# Nanobody design against a DUF2218 domain-containing protein

The target is a DUF2218 domain-containing protein from Alphaproteobacteria.

Target sequence: MPASVARVAMEQPRRYLGQLCRHFAHRLPVTLAETSGSIAFPAGTCALAAEGDVLALRIEAADPAALPGLEDVVARHLLRFAFRDPPEVSWAREAG

Starting nanobody, numbered sequentially along the chain: EVQLVESGGGLVQAGGSLRLSCVASGIITNNSLLAWYRQPPGNERDWVATILGGGTNYADSVKGRFTVSRDNAKNTLYLQMNSLEPEDTATYYCWDDDREIWGQGTLVTVSS

The two are predicted to dock like this:
């Protein structure tokens, strides 16, 4: 399965994990736990995990052409929520 | 500054069809996350459908009957509603997720 991953160093990764999941839950299927979550976008899924000072993001899509758009949707929402101290978000592609 | 304007609502008999439009005064793209919601009389606003890129999601109650689509050149989101039921009676709203704005709504009334 084509995938894209980002490990985002930031303060309060659990807070932003929750904020992302709750934002999308109004219009997409979302699973949310204390330190993990998932968002089912129409073209793929994003798994989220809070690991210490890191928000770990994993996007999977059957069509690799969908990955750039999903990366952008997730990143721009995270950056909007964290506008006072915006983290760096760097995506790395995985072949499966 | 950006506004969404819904249109196409009206009175229709059960089993009938309507197509709703939502015109944005700003640019929408394939990477815009757009949605339709509806508010039945006396009830809360419920999610209906979402479109992002070439993909769509639907509430279980409308799957197979409703189709969401977009025409980015016209900055327009559509909702094709087929096999309408009285329970589909509601004010329908479009939502732009990036701008966090609603349209003013368009009323759909389905008579038995």
């Amino acid at each position: 399965m084509p995938a894209s991953v980002a490990r985002v160093a930031m303060e309060q990764p659990r807070r932003y994990l929750g904020q992302l999941c709750r934002h999308f839950a109004h219009r997409l299927p979302v699973t949310l736990a204390e330190t993990s979550g998932s968002i089912a976008f129409p073209a793929g899924t994003c798994a989220l995990a809070a690991e210490g000072d890191v928000l770990a993001l994993r996007i999977e899509a059957a069509d690799p052409a969908a990955l750039p758009g999903l990366e952008d949707v997730v990143a721009r929402h995270l950056l909007r929520f964290a506008f006072r101290d915006p983290p760096e978000v760097s995506w790395a592609r995985e072949a499966g | 500054e950006v506004q969404l304007v819904e249109s196409g609502g009206g009175l229709v008999q059960a089993g009938g069809s309507l197509r709703l439009s939502c015109v944005a005064s700003g640019i929408i793209t394939n990477n815009s996350l757009l949605a339709w919601y509806r508010q039945p009389p006396g009830n809360e606003r419920d999610w209906v459908a979402t479109i992002l890129g070439g993909g769509t999601n639907y509430a279980d109650s409308v799957k197979g009957r409703f189709t969401v689509s977009r025409d980015n050149a016209k900055n327009t989101l559509y909702l094709q509603m087929n096999s309408l039921e009285p329970e589909d009676t509601a004010t329908y709203y479009c939502w732009d997720d990036d701008r966090e704005i609603w349209g003013q709504g368009t009323l759909v009334t389905v008579s038995s």

All structures and binding effects here are model predictions, and none has been tested experimentally.

## 1. L52->I + D98->W

The pair L52->I + D98->W is predicted to be advantageous, and both mutations enter the reference. In CDR3, D98 forms salt bridges with target R76 and R80; tryptophan instead lies against both and H77, with a backbone hydrogen bond to R80. In CDR2, I52 keeps leucine's contacts with target P42 and V73 but loses F41. Nanobody Y37 and W47 also lose hydrogen bonds to the target backbone. Broad ring contact may outweigh these losses, though neither mutation is tested alone.

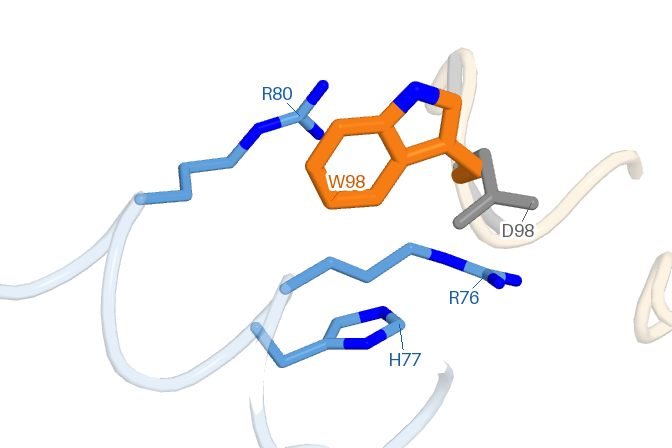
D98->W beside target R76, H77 and R80, with the old side chain gray, the new one orange and target residues blue. These views use one predicted model apiece and draw its polar contacts as dashes; the text counts only contacts that most of the models share.

## 2. T50->S

T50->S brings a large predicted loss. T50, in CDR2, hydrogen-bonds to the backbone of target R27 and contacts L28. Serine retains a hydroxyl, yet the model cannot place the variant reliably, suggesting that threonine's branched shape matters too.

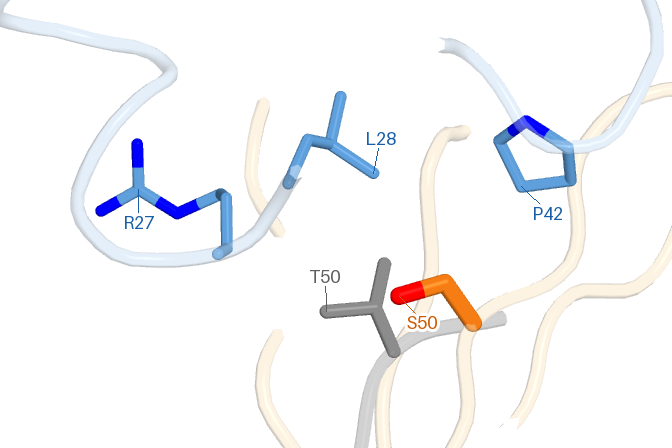
T50->S near target R27, L28 and P42.

## 3. W98->Y + E100->Y

With W98->Y + E100->Y, the modelled interface deteriorates sharply. No dependable binding mode emerges. The variant shrinks the ring lying on target R76, H77 and R80 and removes the CDR3 salt bridge from E100 to R80; either change could be responsible.

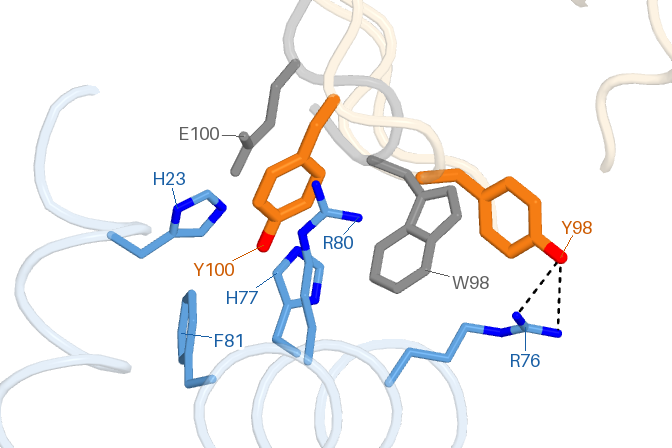
W98->Y + E100->Y near target H23, R76, H77, R80 and F81.

## 4. N31->V + D97->Y

N31->V + D97->Y is predicted to be severely damaging. N31, in CDR1, touches target G69 and hydrogen-bonds to D72, with a backbone bond to R76. D97, in CDR3, hydrogen-bonds to target H23 and H77 and forms a salt bridge with R27. Valine has no polar group and tyrosine no charge, but uncertain docking leaves their new contacts unknown.

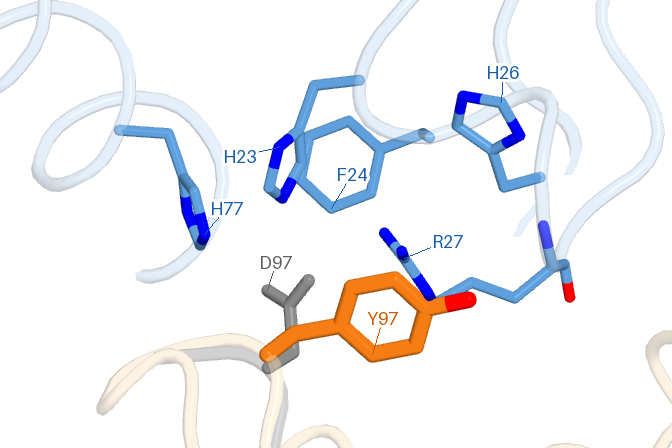
D97->Y, overlaid on the reference pose, near target H23, F24, H26, R27 and H77.

## 5. N57->L + E100->H

A large predicted loss follows N57->L + E100->H. In CDR2, N57 only grazes target P29, whereas leucine rests against L28, P29 and P42. H100, however, trades the salt bridge with target R80 for faint contact with H23 and R80. The lost charge pair may outweigh the added nonpolar contact, but the effects are not separated.

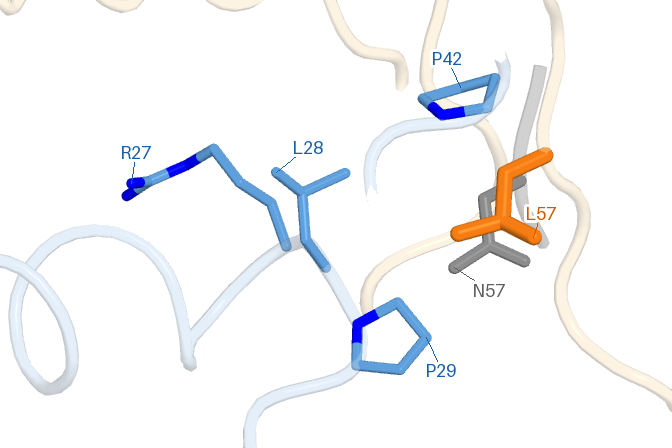
N57->L near target R27, L28, P29 and P42.

## 6. L33->S + N57->I

The modelled interface deteriorates greatly with L33->S + N57->I. L33, in CDR1, sits against target F24 and R27, and serine is probably too small and polar to fill that space. The variant's placement is unreliable, so isoleucine's effect near target P29 cannot be judged.

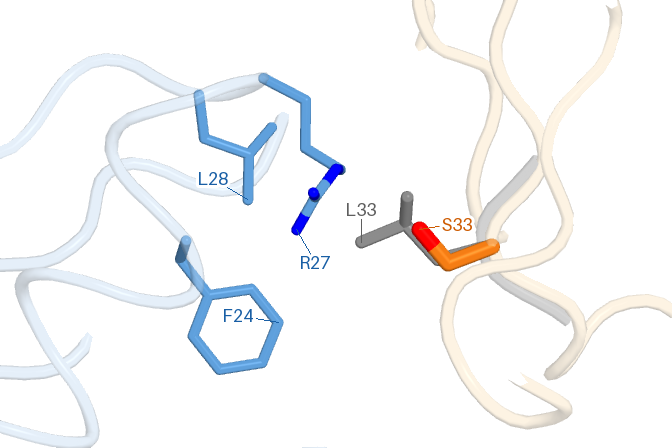
L33->S, overlaid on the reference pose, near target F24, R27 and L28.

## 7. N31->L + T50->W

N31->L + T50->W is predicted to be highly damaging. Leucine cannot make the hydrogen bond from N31 to target D72, while tryptophan replaces the hydroxyl bonded to the target R27 backbone with a bulky ring. Crowding is plausible, but there is no trustworthy complex to confirm it.

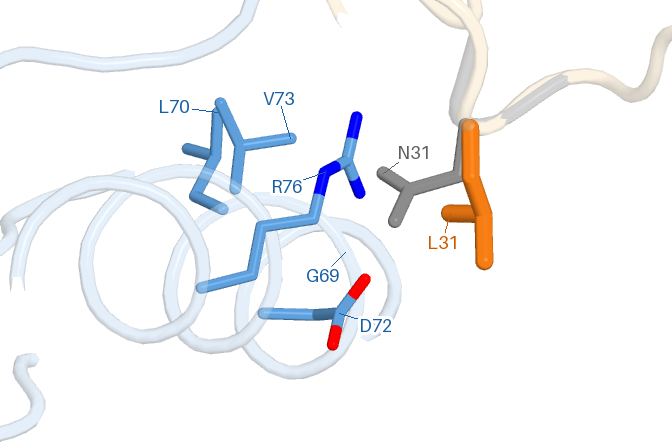
N31->L, overlaid on the reference pose, near target G69, L70, D72, V73 and R76.

## 8. N31->H + D97->E

The result of N31->H + D97->E is a steep predicted loss. The model finds no convincing placement, although histidine remains polar and glutamate keeps the charge. The longer acid may fit poorly among target H23, R27 and H77, but H31 could also contribute.

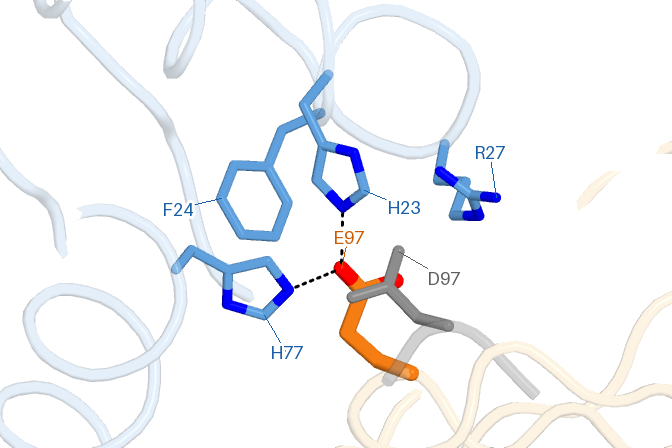
D97->E near target H23, F24, R27 and H77.

## 9. G55->A + T56->V

G55->A + T56->V is predicted to be tolerated, with essentially no change, and is not carried forward. Both original CDR2 residues merely brush target P42. Alanine adds contact with P42 and A43, while valine stays peripheral. Elsewhere, nanobody Y37 and W47 regain their hydrogen bonds to the target backbone and N31 loses contact with target G69, without a net benefit.

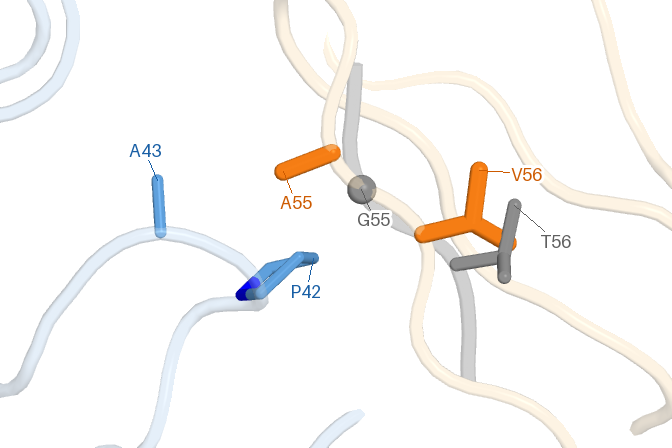
G55->A + T56->V beside target P42 and A43.

## 10. N31->Y + W95->D

N31->Y + W95->D causes a major predicted loss. W95, in CDR3, lies against target R27. Aspartate offers an opposite charge to that arginine but removes the broad ring surface, which may matter more. The docking is too uncertain to show what tyrosine does near target G69 and D72.

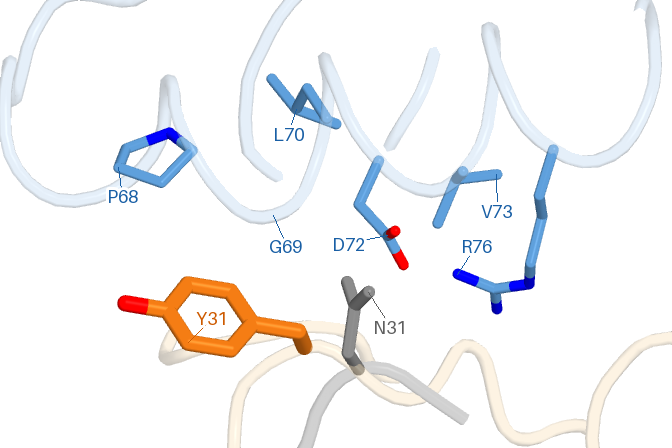
N31->Y near target P68, G69, L70, D72, V73 and R76.

## 11. E100->R

E100->R is predicted to be damaging. The salt bridge with target R80 gives way to positive charges close together, and nanobody T50 loses contact with target L28. Losing the attraction is a likely cause, consistent with the tyrosine and histidine variants, and repulsion may add to it.

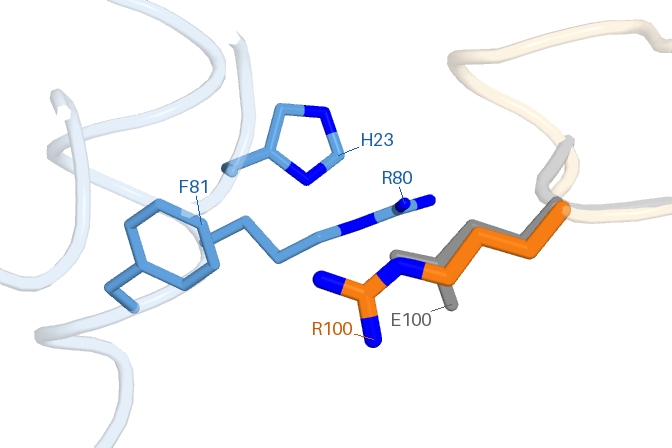
E100->R near target H23, R80 and F81.

## 12. T50->P

Under T50->P, the modelled interface deteriorates substantially. Proline touches target L28 and P42 but cannot donate the hydrogen bond to the R27 backbone. Contacts shift around it, with nanobody L33 leaving target R27. Together with the serine result, this suggests the position needs both threonine's hydroxyl and its shape.

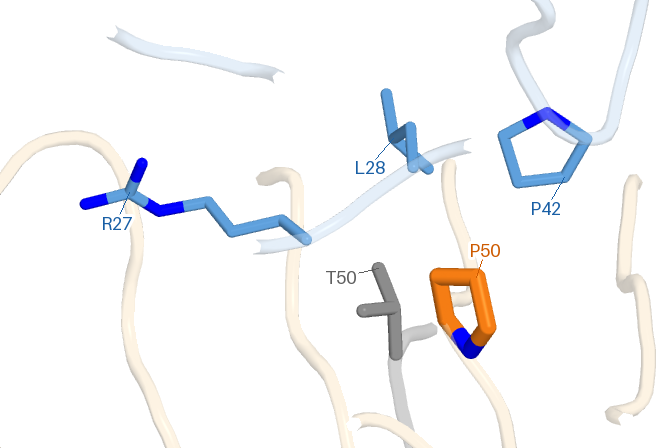
T50->P near target R27, L28 and P42.

## 13. D97->L

D97->L alone produces a large predicted loss. Leucine is branched like aspartate but can neither hydrogen-bond to target H23 and H77 nor pair with R27. The model no longer settles on a binding mode, which points to these polar contacts as an anchor.

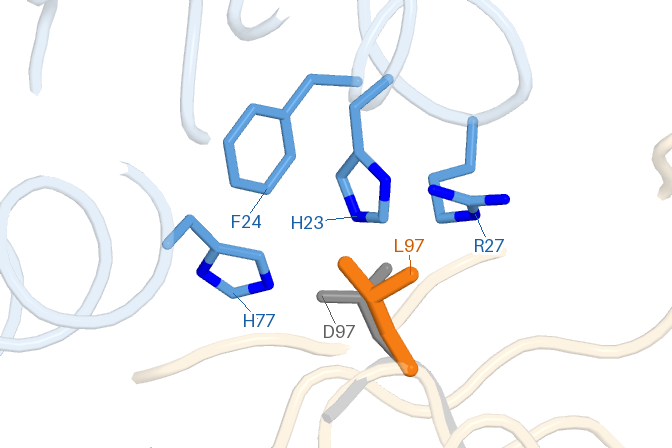
D97->L, overlaid on the reference pose, near target H23, F24, R27 and H77.

## 14. D97->Y

On its own, D97->Y is predicted to be severely damaging. Docking is again unreliable, so this mutation would suffice to explain variant 4. A large neutral ring apparently cannot replace a compact acid among target H23, R27 and H77.

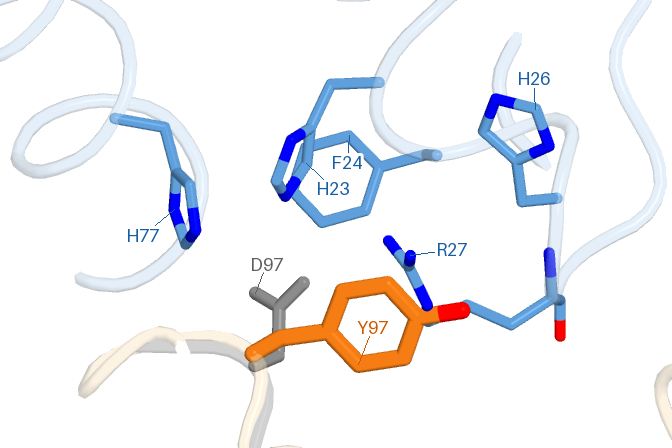
D97->Y, overlaid on the reference pose, near target H23, F24, H26, R27 and H77.

## 15. T50->K + W98->F

T50->K + W98->F leads to a heavy predicted loss. Lysine replaces the hydroxyl with a long, positive side chain near target R27, and phenylalanine offers less surface to target R76, H77 and R80. No credible complex results. Given the sensitivity of position 50, F98 cannot be judged independently.

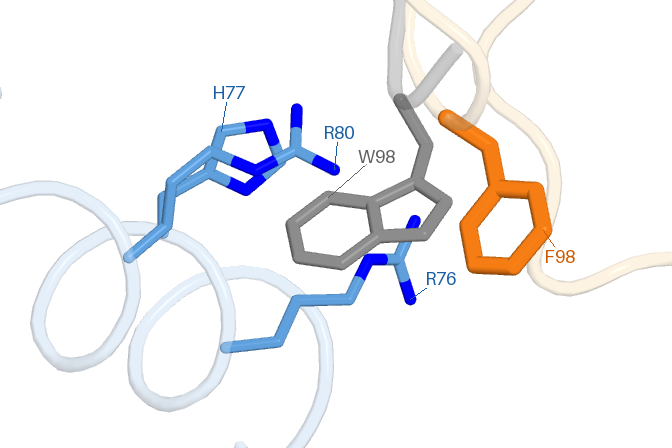
W98->F, overlaid on the reference pose, near target R76, H77 and R80.

## 16. N31->W

With N31->W the modelled interface improves, and the mutation joins the reference. Tryptophan gives up the hydrogen bond to target D72, keeps the backbone bond to R76, and spreads over A66, G69, L70 and V73. Nanobody I52 also gains contact with target F41. Covering this nonpolar helical surface probably repays the lost bond. The earlier losses involving position 31 all included another mutation, so they never showed that asparagine was required.

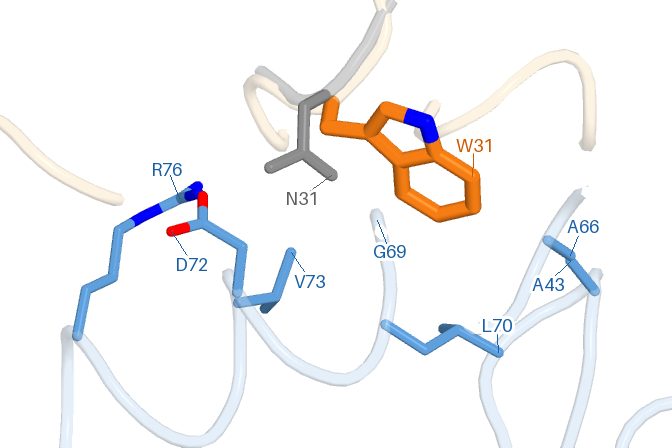
N31->W near target A43, A66, G69, L70, D72, V73 and R76.

## 17. S32->R + G55->W

S32->R + G55->W is predicted to be very damaging. Nanobody S32, in CDR1, only skims target R76, and G55 skims target P42. Arginine could repel R76, and tryptophan could crowd a site that accepted alanine, but the variant's placement is too doubtful to tell.

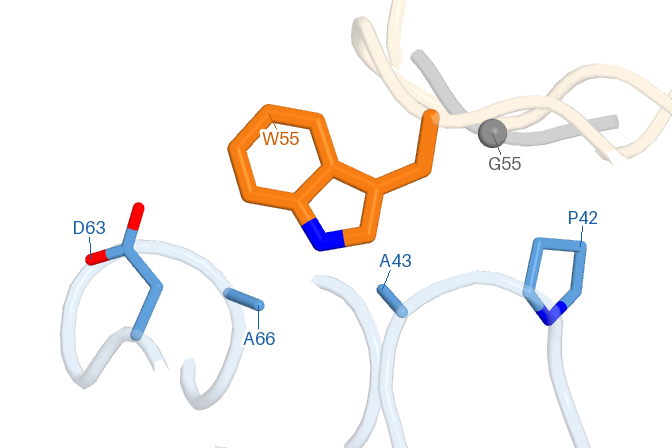
G55->W near target P42, A43, D63 and A66.

## 18. N30->D + N57->Y

N30->D + N57->Y yields a predicted gain, and both mutations are kept. Position 30, in CDR1, has no persistent target contact before or after. Where N57 only grazed target P29, tyrosine contacts L28, P29, A40, F41 and P42 and hydrogen-bonds to the backbone of A40 and F41. A ring with a hydroxyl suits nonpolar side chains beside an accessible strand backbone, making Y57 the likelier contributor, though it is not tested alone.

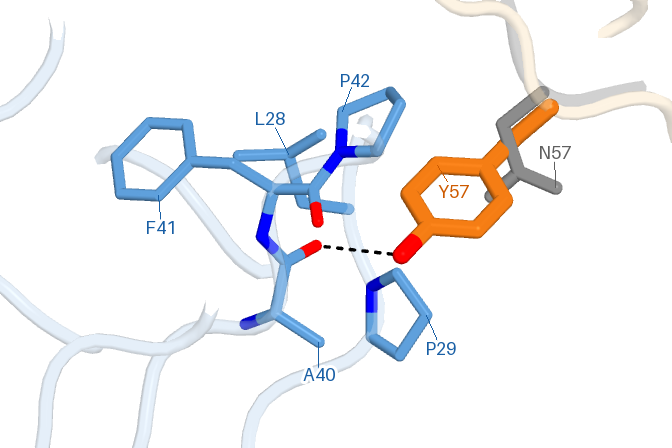
N57->Y near target L28, P29, A40, F41 and P42.

## What the predictions favor

The best design carries N30->D + N31->W + L52->I + N57->Y + D98->W. It shows a large predicted gain over the start, and its interface is modelled with confidence.

Final nanobody: EVQLVESGGGLVQAGGSLRLSCVASGIITDWSLLAWYRQPPGNERDWVATIIGGGTYYADSVKGRFTVSRDNAKNTLYLQMNSLEPEDTATYYCWDDWREIWGQGTLVTVSS

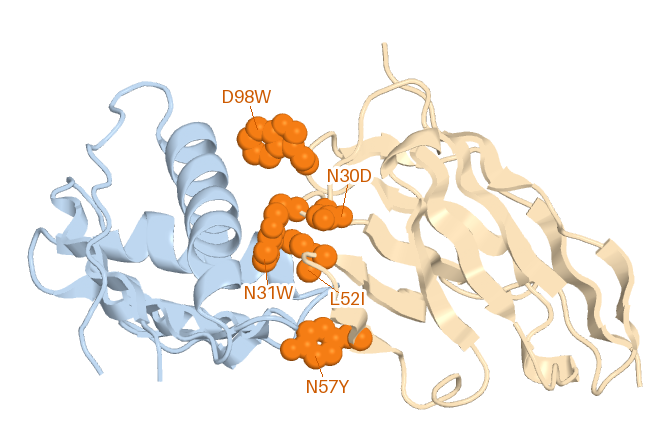
The final complex, with the target pale blue, the nanobody pale orange and side chains that differ from the start as orange spheres.

The predictions favor a conserved core around target R27. Nanobody D97 supplies a short acid for R27 and H23, and T50 a branched, hydroxyl-bearing side chain for the R27 backbone. L33, W95 and framework residues Y37 and W47 surround the arginine with hydrophobic and aromatic surface.

Around that core, they favor large aromatics on the nanobody: W31 on the target helix from A66 to V73, W98 across R76, H77 and R80, and Y57 against L28, P29 and A40 to P42. Aliphatic I52 contacts target F41, P42 and V73.

They argue against replacing nanobody T50 or D97, and against arginine at position 100 near target R80, although the E100 salt bridge is not among the final modelled contacts. Paired mutations give weaker grounds to avoid shrinking L33, W95 or W98, or adding bulk at positions 32 and 55.